Side-chain swaps in an antibody Fv against bacterial thioredoxin

The target was bacterial thioredoxin: MEVKVHDGNFETEVLDASIPVLVDFYADWCGPCKMMAPAIGELAEEYEGRVKVCKCNVDESMNTAMRYRVQSIPMLCIFKNGEVVFSTVGVTGKEELAARMDAAL

The starting Fv, with each chain numbered sequentially: VH: EVQLQQSGPELVKPGASVKISCKASGYTFTRYAINWVKQSHGKSLEWIGDIFPKKGITSYNQKFKARATLTVDKSSSTAYMELRSLTSEDSAVYYCVKRPVFISDGGINYVWGTGTTVTVSS VL: DIVMTQSPASLAVSLGQRATISCRASKSLGDVVENPIHWYQQKPGQPPKLLIYLASKLASGVPVRFSGSGSGTDFTLNIHPVEEEDVATYYCQHDFLETVTFGSGTKLEIK

Modelled complex:
């Protein structure tokens, strides 16, 4: 359901996407990132076809993480037409994320 | 304690190059990015670029991209900035800055180096 | 690119009073929950020192008389009460996504 993105496919899967994209910047060692994972998975199912939900492991995607100046994780970004329209750092509730995803439609 | 010790002042002629060093201590060098910032006399600060030492990944301000090169020596925990084709407008103090790349606690902490004065004179 | 317009260029404030410094971004920073605006203090002959990060969060070891606020395009640094050691130049910085830009600075003096 969630799409795995990395340095090799970020442009195609995120920047060139025809619908809004939620990107979850995370790492496997990040406790707060793990706390959010179930909610992100639920949103990916609920928004299938309307908002693409991607996950980007910063340890495997350092060029992308440096480009978007990821400094603290989890970091969530919503892209629309290749531009960031929402960004947040830290644990963010499912309801708030859903509201932001709706606003991007 | 985190310290970024920079090389001493440079007096150079127009058209020459300068290479400034920034020796880091007190933290795991490969886990944090190094920013380079220019401060002209009486002027604001300008970002030159970043380097992430672990992979040597760089990002540059377009204004400097053609003339600046950022490198690291991981074995000595030292970052370098080379600036080429110098003009009098490059006379400035240059800083290296430690910044976080991937942290999961909330604290952002930027530590600035000691600064290196470059004077370009004919 | 985002231009950070900082005002005033210089400010003279009596001891114990409030100093207010403004920084305006040329483009809205989106609907960002954590605004990527940082404030620095720079005393003569020293490197800049971080005071406030993410618009409103106080850096470690910085007195509570420094505070930051704002969102969207408009951000403010407040110093209250102003003390003698606050004589310095203050800079805002935008550090978001692919860009890093600084304001032009505000010199604070005691009158």
């Amino acid at each position: 359901m969630e799409v795995k993105v990395h340095d090799g496919n970020f442009e195609t899967e995120v920047l060139d996407a025809s619908i809004p994209v939620l990107v979850d910047f995370y790492a496997d060692w990040c406790g707060p990132c793990k706390m959010m994972a179930p909610a992100i998975g639920e949103l990916a199912e609920e928004y299938e076809g309307r908002v693409k939900v991607c996950k980007c492991n910063v340890d495997e995607s350092m060029n992308t993480a440096m480009r978007y100046r990821v400094q603290s994780i989890p970091m969530l970004c919503i892209f629309k037409n290749g531009e960031v329209v929402f960004s947040t750092v830290g644990v963010t509730g499912k309801e708030e994320l859903a509201a932001r995803m709706d606003a991007a439609l | 304690e985190v310290q970024l010790q920079q090389s001493g002042p440079e007096l150079v002629k127009p058209g020459a190059s300068v290479k400034i060093s920034c020796k880091a201590s007190g933290y795991t060098f490969t886990r944090y990015a190094i920013n380079w910032v220019k401060q002209s006399h009486g002027k604001s600060l300008e970002w030159i670029g970043d380097i992430f030492p672990k992979k040597g990944i760089t990002s540059y301000n377009q204004k400097f991209k053609a003339r600046a090169t950022l490198t690291v020596d991981k074995s000595s925990s030292t970052a370098y900035m080379e600036l080429r084709s110098l003009t009098s407008e490059d006379s400035a103090v240059y800083y290296c800055v430690k910044r976080p790349v991937f942290i999961s606690d909330g604290g952002i902490n930027y530590v600035w180096g000691t600064g290196t004065t470059v004077t370009v004179s004919s | 690119d985002i231009v950070m317009t900082q005002s005033p260029a210089s400010l003279a404030v009596s001891l114990g009073q409030r100093a207010t410094i403004s920084c305006r971004a040329s483009k809205s920073l989106g609907d960002v929950v954590e605004n990527p605006i940082h404030w620095y203090q720079q005393k003569p002959g020293q490197p800049p020192k971080l005071l406030i990060y993410l618009a409103s969060k106080l850096a470690s070891g910085v007195p509570v008389r420094f505070s930051g606020s704002g969102s969207g395009t408009d951000f403010t640094l407040n110093i209250h009460p102003v003390e003698e050691e606050d004589v310095a130049t203050y800079y805002c910085q935008h550090d978001f996504l692919e860009t890093v830009t600084f304001g032009s600075g505000t010199k604070l003096e005691i009158k």

All structures and binding changes described here were predicted by computation, and none was observed experimentally.

1. The first design combined heavy-chain Pro100Val and Phe102Leu in CDR-H3. Pro100 had grazed the target's Gln71, while Phe102 had rested against its Trp29, Val58 and Ala65. Predicted binding was weaker than for the starting Fv, which remained the reference. The variant could not be placed reliably, perhaps because the loop lost both a stiffening proline and a broad aromatic face.

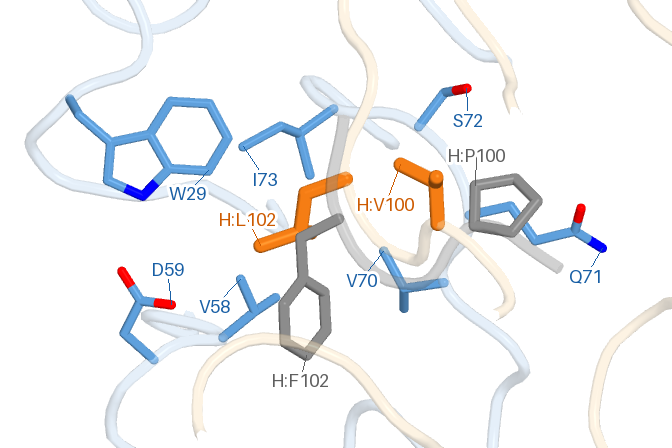
Heavy-chain Pro100Val and Phe102Leu near target Trp29, Val58 and Gln71, with old side chains gray, new ones orange and target residues blue. Throughout, dashed lines are the polar contacts of just the one model drawn; the text goes by what most predictions agree on, which may be fewer bonds.

2. Heavy-chain Arg31Val was paired with light-chain Leu97Glu. Arg31 had only brushed the target's Trp29, whereas Leu97 had lain against its Tyr68 and Val84. The pair underperformed in silico and gave no dependable binding geometry. A carboxylate plausibly suited that hydrophobic patch poorly, although either swap could have been responsible.

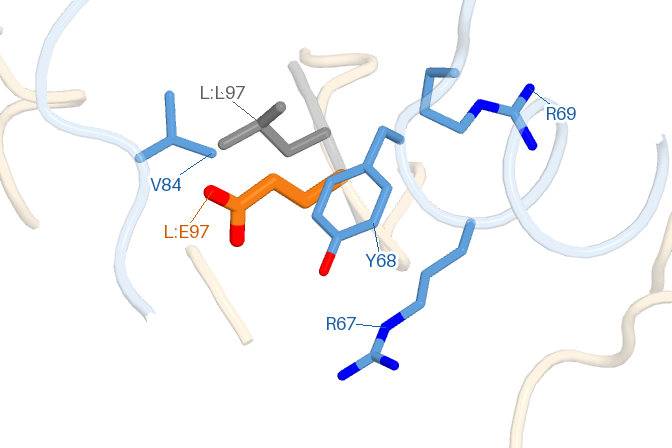
Light-chain Leu97Glu beside target Tyr68 and Val84.

3. Next came heavy-chain Ile103Thr and light-chain Pro36Arg. Ile103 had contacted the target's Ser72 and formed main-chain hydrogen bonds with Gln71, Ser72 and Ile73; Pro36, in CDR-L1, had no lasting partner. This design was predicted to bind better and became the reference. Thr103 kept the Ser72 contact and the bonds to Gln71 and Ile73. Arg36 reached the target's Arg69 and Val89, hydrogen-bonding to the Arg69 backbone. That added anchor may explain the gain, but the two swaps were not separated.

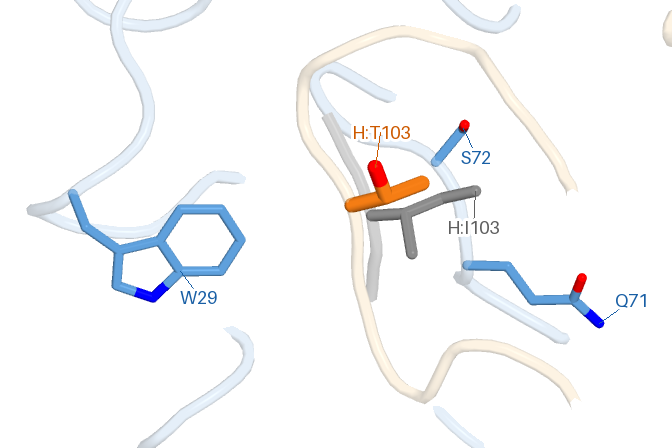
Heavy-chain Ile103Thr with target Trp29, Gln71 and Ser72.

4. Heavy-chain Thr58Asn and light-chain Val33Thr altered residues that lightly touched the target's Met66 and Ser87, respectively. Together they were predicted to be harmful. Asn58 stayed marginal and Thr33 had no persistent contact. Heavy-chain Ser104 also lost the target's Trp29, and light-chain Arg36 lost Val89, suggesting that the cost lay in small loop shifts.

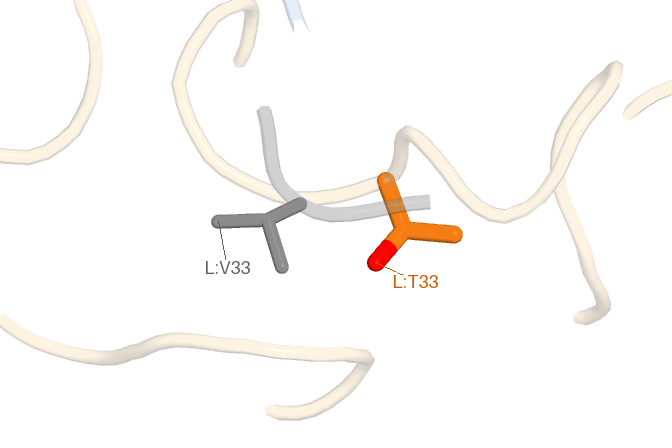
Light-chain Val33Thr, with the old binder overlaid on the new pose.

5. The heavy chain received Arg31Tyr and Arg99Gln. Arg31 had no stable contact in the reference, while Arg99 lay against the target's Gln71, close to the like charge of Arg69. Predicted binding was weaker. Tyr31 gained the target's Met62 and Gln99 hydrogen-bonded to Arg69, but heavy-chain Ile57 and Ser59 both lost Met66. The lost hydrophobic contact may have outweighed these additions.

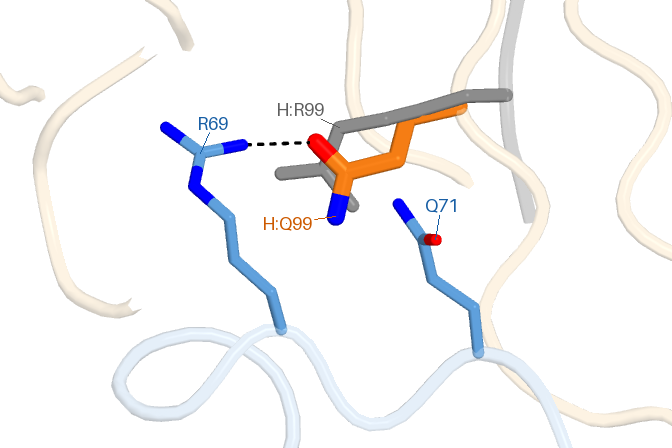
Heavy-chain Arg99Gln near target Arg69 and Gln71, with the old binder overlaid on the new pose.

6. Heavy-chain Tyr110Lys accompanied light-chain Leu97Val. Tyr110 had skimmed the target's Gln71, and Leu97 had leaned on its Tyr68. The design outperformed the reference in silico and replaced it. Lys110 made no lasting contact, while Val97 met both Tyr68 and Val84. The target's Arg69 gained a salt bridge with light-chain Asp95 and a contact with heavy-chain Trp47. The shorter hydrophobic side chain may have let CDR-L3 settle closer, though Lys110 could also have contributed.

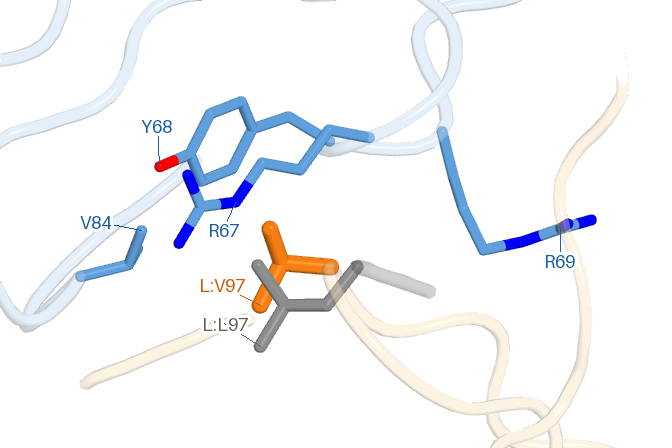
Light-chain Leu97Val among target Tyr68, Arg69 and Val84.

7. Heavy-chain Val101Tyr and Phe102Ser changed adjacent CDR-H3 residues. Val101 had made glancing contacts with the target's Met62, Val70 and Gln71, and Phe102 had nestled among its Trp29, Val58, Ala65 and Val70. Predicted binding was much weaker, and no trustworthy complex emerged. Serine probably left that hydrophobic site unfilled, and tyrosine may have crowded the neighboring position.

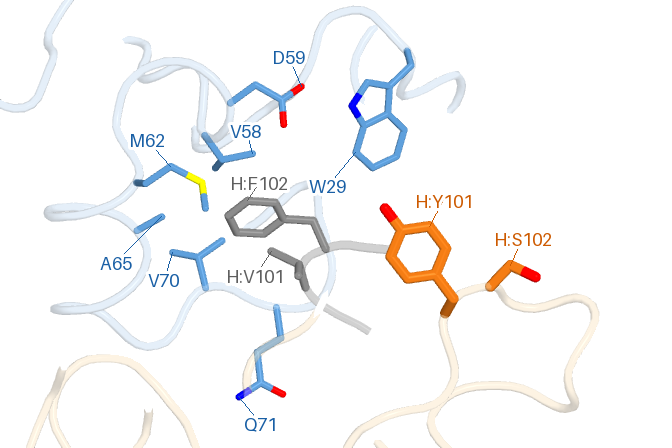
Heavy-chain Val101Tyr and Phe102Ser near target Trp29, Val58, Ala65 and Val70, with the variant overlaid on the earlier pose.

8. Heavy-chain Ser59Trp and Phe102Trp enlarged one residue touching the target's Met66 and another occupying the site beside its Trp29. The design was predicted to bind worse. Trp59 contacted the target's Arg67 instead, while Trp102 kept the phenylalanine's partners and added Met62 and a hydrogen bond to Asp59. However, CDR-L1 lost its hold on the target's Met75 and Val89, so the combined bulk may have tilted the Fv.

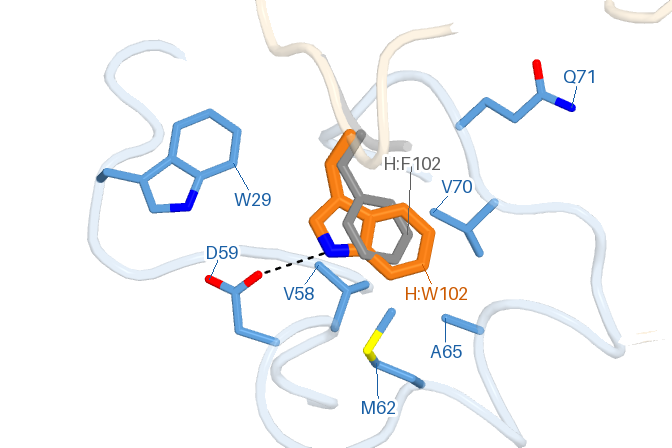
Heavy-chain Phe102Trp with target Trp29, Val58, Asp59 and Met62.

9. Heavy-chain Gly106Pro replaced a CDR-H3 residue that just reached the target's Ser72. The swap was predicted to be harmless but offered no clear gain, and was not retained. Pro106 settled against Ser72 as heavy-chain Thr103 lost that contact, apparently an even exchange.

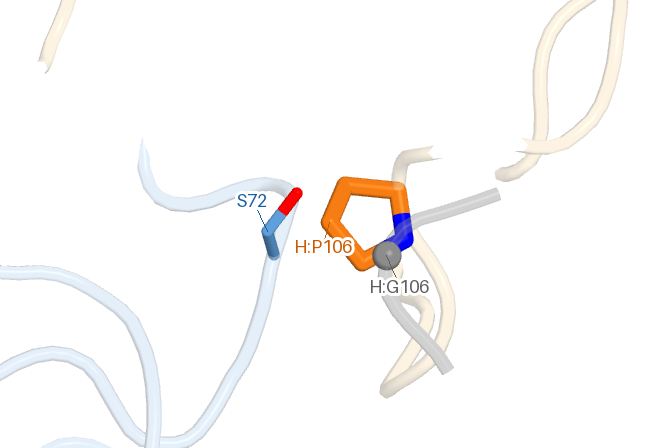
Heavy-chain Gly106Pro beside target Ser72.

10. Heavy-chain Arg99Gln was then tried alone, removing the arginine that rested on the target's Gln71. It underperformed in silico. Gln99 scarcely reached Gln71, and the light chain lost several contacts, including the salt bridge from its Asp95 to the target's Arg69. Considered with design 5, this suggested that the long arginine helped organize the interface despite the positive charge nearby.

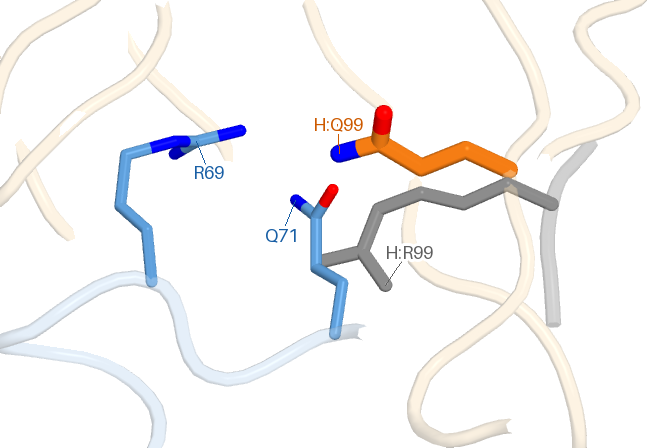
Heavy-chain Arg99Gln with target Arg69 and Gln71.

11. Heavy-chain Thr103Met changed the residue that touched the target's Ser72 and bonded to the backbone of Gln71 and Ile73. The variant was predicted to bind far worse. Both bonds survived, but the Ser72 contact disappeared, as did some CDR-H2 and CDR-L1 contacts. Threonine and isoleucine both branch at the β-carbon, which favors an extended backbone, and they probably fitted here better than the long, flexible methionine.

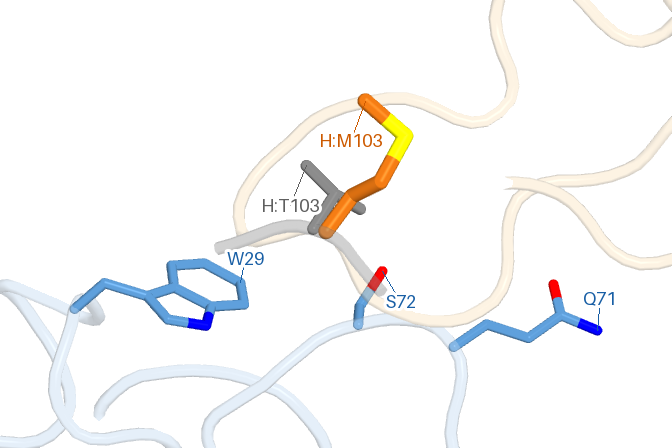
Heavy-chain Thr103Met with target Trp29, Gln71 and Ser72.

12. Heavy-chain Ser104Glu was combined with light-chain Arg36Phe. Ser104 had touched the target's Cys30. Arg36 had hydrogen-bonded to the backbone of the target's Tyr68 and Arg69 while lying along Met75 and Val89. Predicted binding fell sharply. Glu104 met Trp29 and bonded to the Gly31 backbone, while Phe36 contacted Met75, Ser87 and Val89 but no longer bonded to Tyr68 or Arg69. Losing those bonds was a likely cause, although the glutamate could have shared the blame.

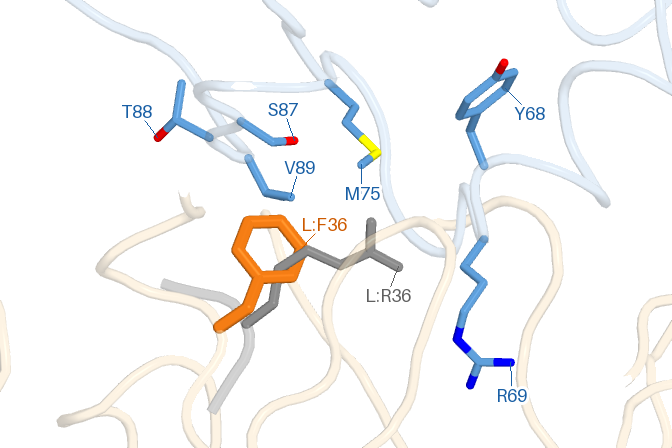
Light-chain Arg36Phe among target Tyr68, Arg69, Met75 and Val89.

13. Heavy-chain Gly107Thr added a side chain at a CDR-H3 position with no regular target partner. Predicted binding was essentially unchanged, and the reference was kept. Thr107 only grazed the target's Ser72, presumably too little to matter.

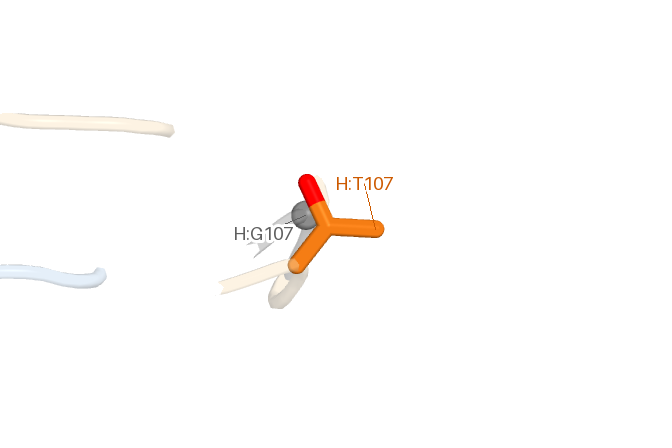
The heavy-chain Gly107Thr swap in close-up.

14. Heavy-chain Pro53Val altered a CDR-H2 residue that had no sustained contact with the target. The swap was predicted to be helpful and was carried into the reference. Val53 made no sustained contact either, so the contacts did not explain the gain. An effect on loop shape was possible.

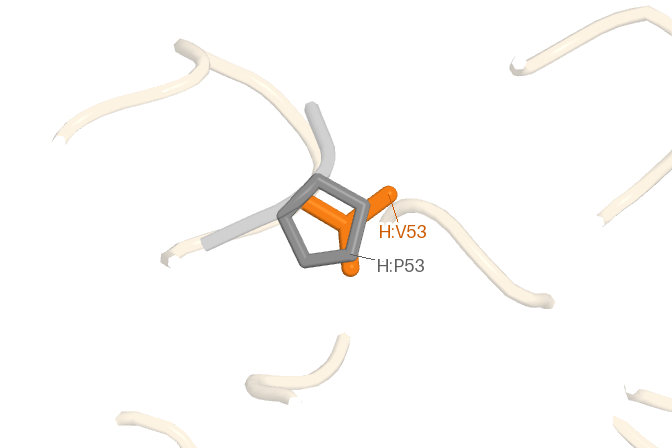
The heavy-chain Pro53Val swap in close-up.

15. Heavy-chain Asp50Gly and Ile57Ala shortened two CDR-H2 residues. Asp50 had touched the target's Met66 and formed a salt bridge with Arg69, and Ile57 had covered its Met62, Asn63 and Met66. The design underperformed badly in silico. Gly50 lacked the salt bridge and hardly reached Met66, while Ala57 kept only Met62 and Asn63. Removing a countercharge and hydrophobic cover together probably accounted for the loss.

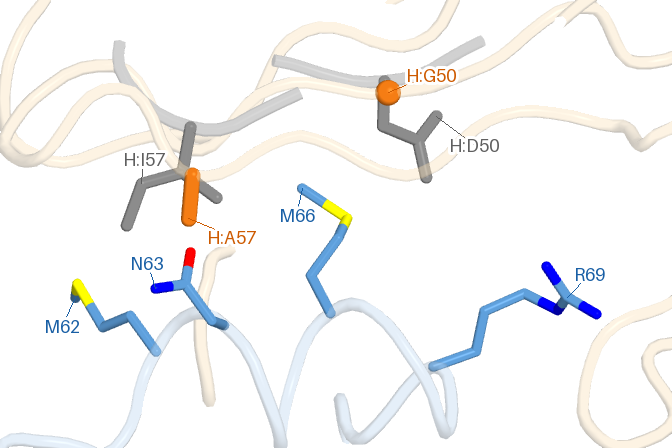
Heavy-chain Asp50Gly and Ile57Ala with target Met62, Asn63, Met66 and Arg69.

Design 14 was the best overall, with a confidently modelled interface and far stronger predicted binding than the starting Fv. It carried heavy-chain Pro53Val, Ile103Thr and Tyr110Lys, and light-chain Pro36Arg and Leu97Val.

Its sequence was: VH: EVQLQQSGPELVKPGASVKISCKASGYTFTRYAINWVKQSHGKSLEWIGDIFVKKGITSYNQKFKARATLTVDKSSSTAYMELRSLTSEDSAVYYCVKRPVFTSDGGINKVWGTGTTVTVSS VL: DIVMTQSPASLAVSLGQRATISCRASKSLGDVVENRIHWYQQKPGQPPKLLIYLASKLASGVPVRFSGSGSGTDFTLNIHPVEEEDVATYYCQHDFVETVTFGSGTKLEIK

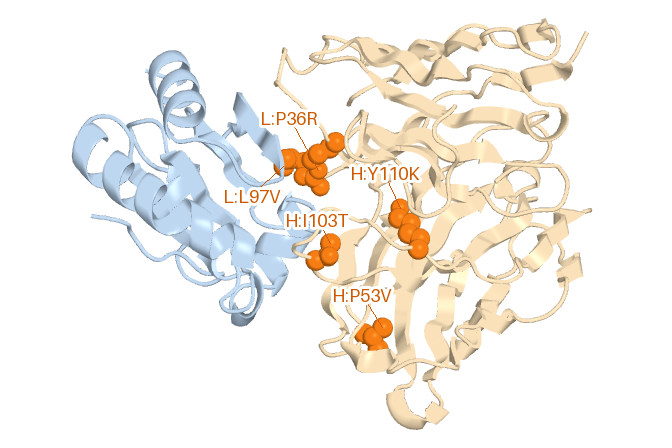
The final complex, with the target pale blue, the binder pale orange and side chains differing from the start as orange spheres.

Against this target, the predictions favored hydrophobic cover in three places: heavy-chain Phe102 among the target's Trp29, Val58, Ala65 and Val70, heavy-chain Phe52 and Ile57 over its Met62 and Met66, and light-chain Val97 against its Tyr68 and Val84. The target's Arg69 was best served by two carboxylates, heavy-chain Asp50 and light-chain Asp95, with light-chain Arg36 bonding to its backbone. The target's segment from Gln71 to Ile73 suited a β-branched residue at heavy-chain 103 for backbone pairing, with heavy-chain Arg99 alongside Gln71.

The clearest swaps to avoid, each tested alone, were heavy-chain Thr103Met and Arg99Gln. Evidence from paired swaps also argued against resizing heavy-chain Phe102, trimming heavy-chain Asp50 and Ile57, charging light-chain position 97 or making light-chain position 36 aromatic. New local contacts generally brought no predicted gain when established ones were lost elsewhere.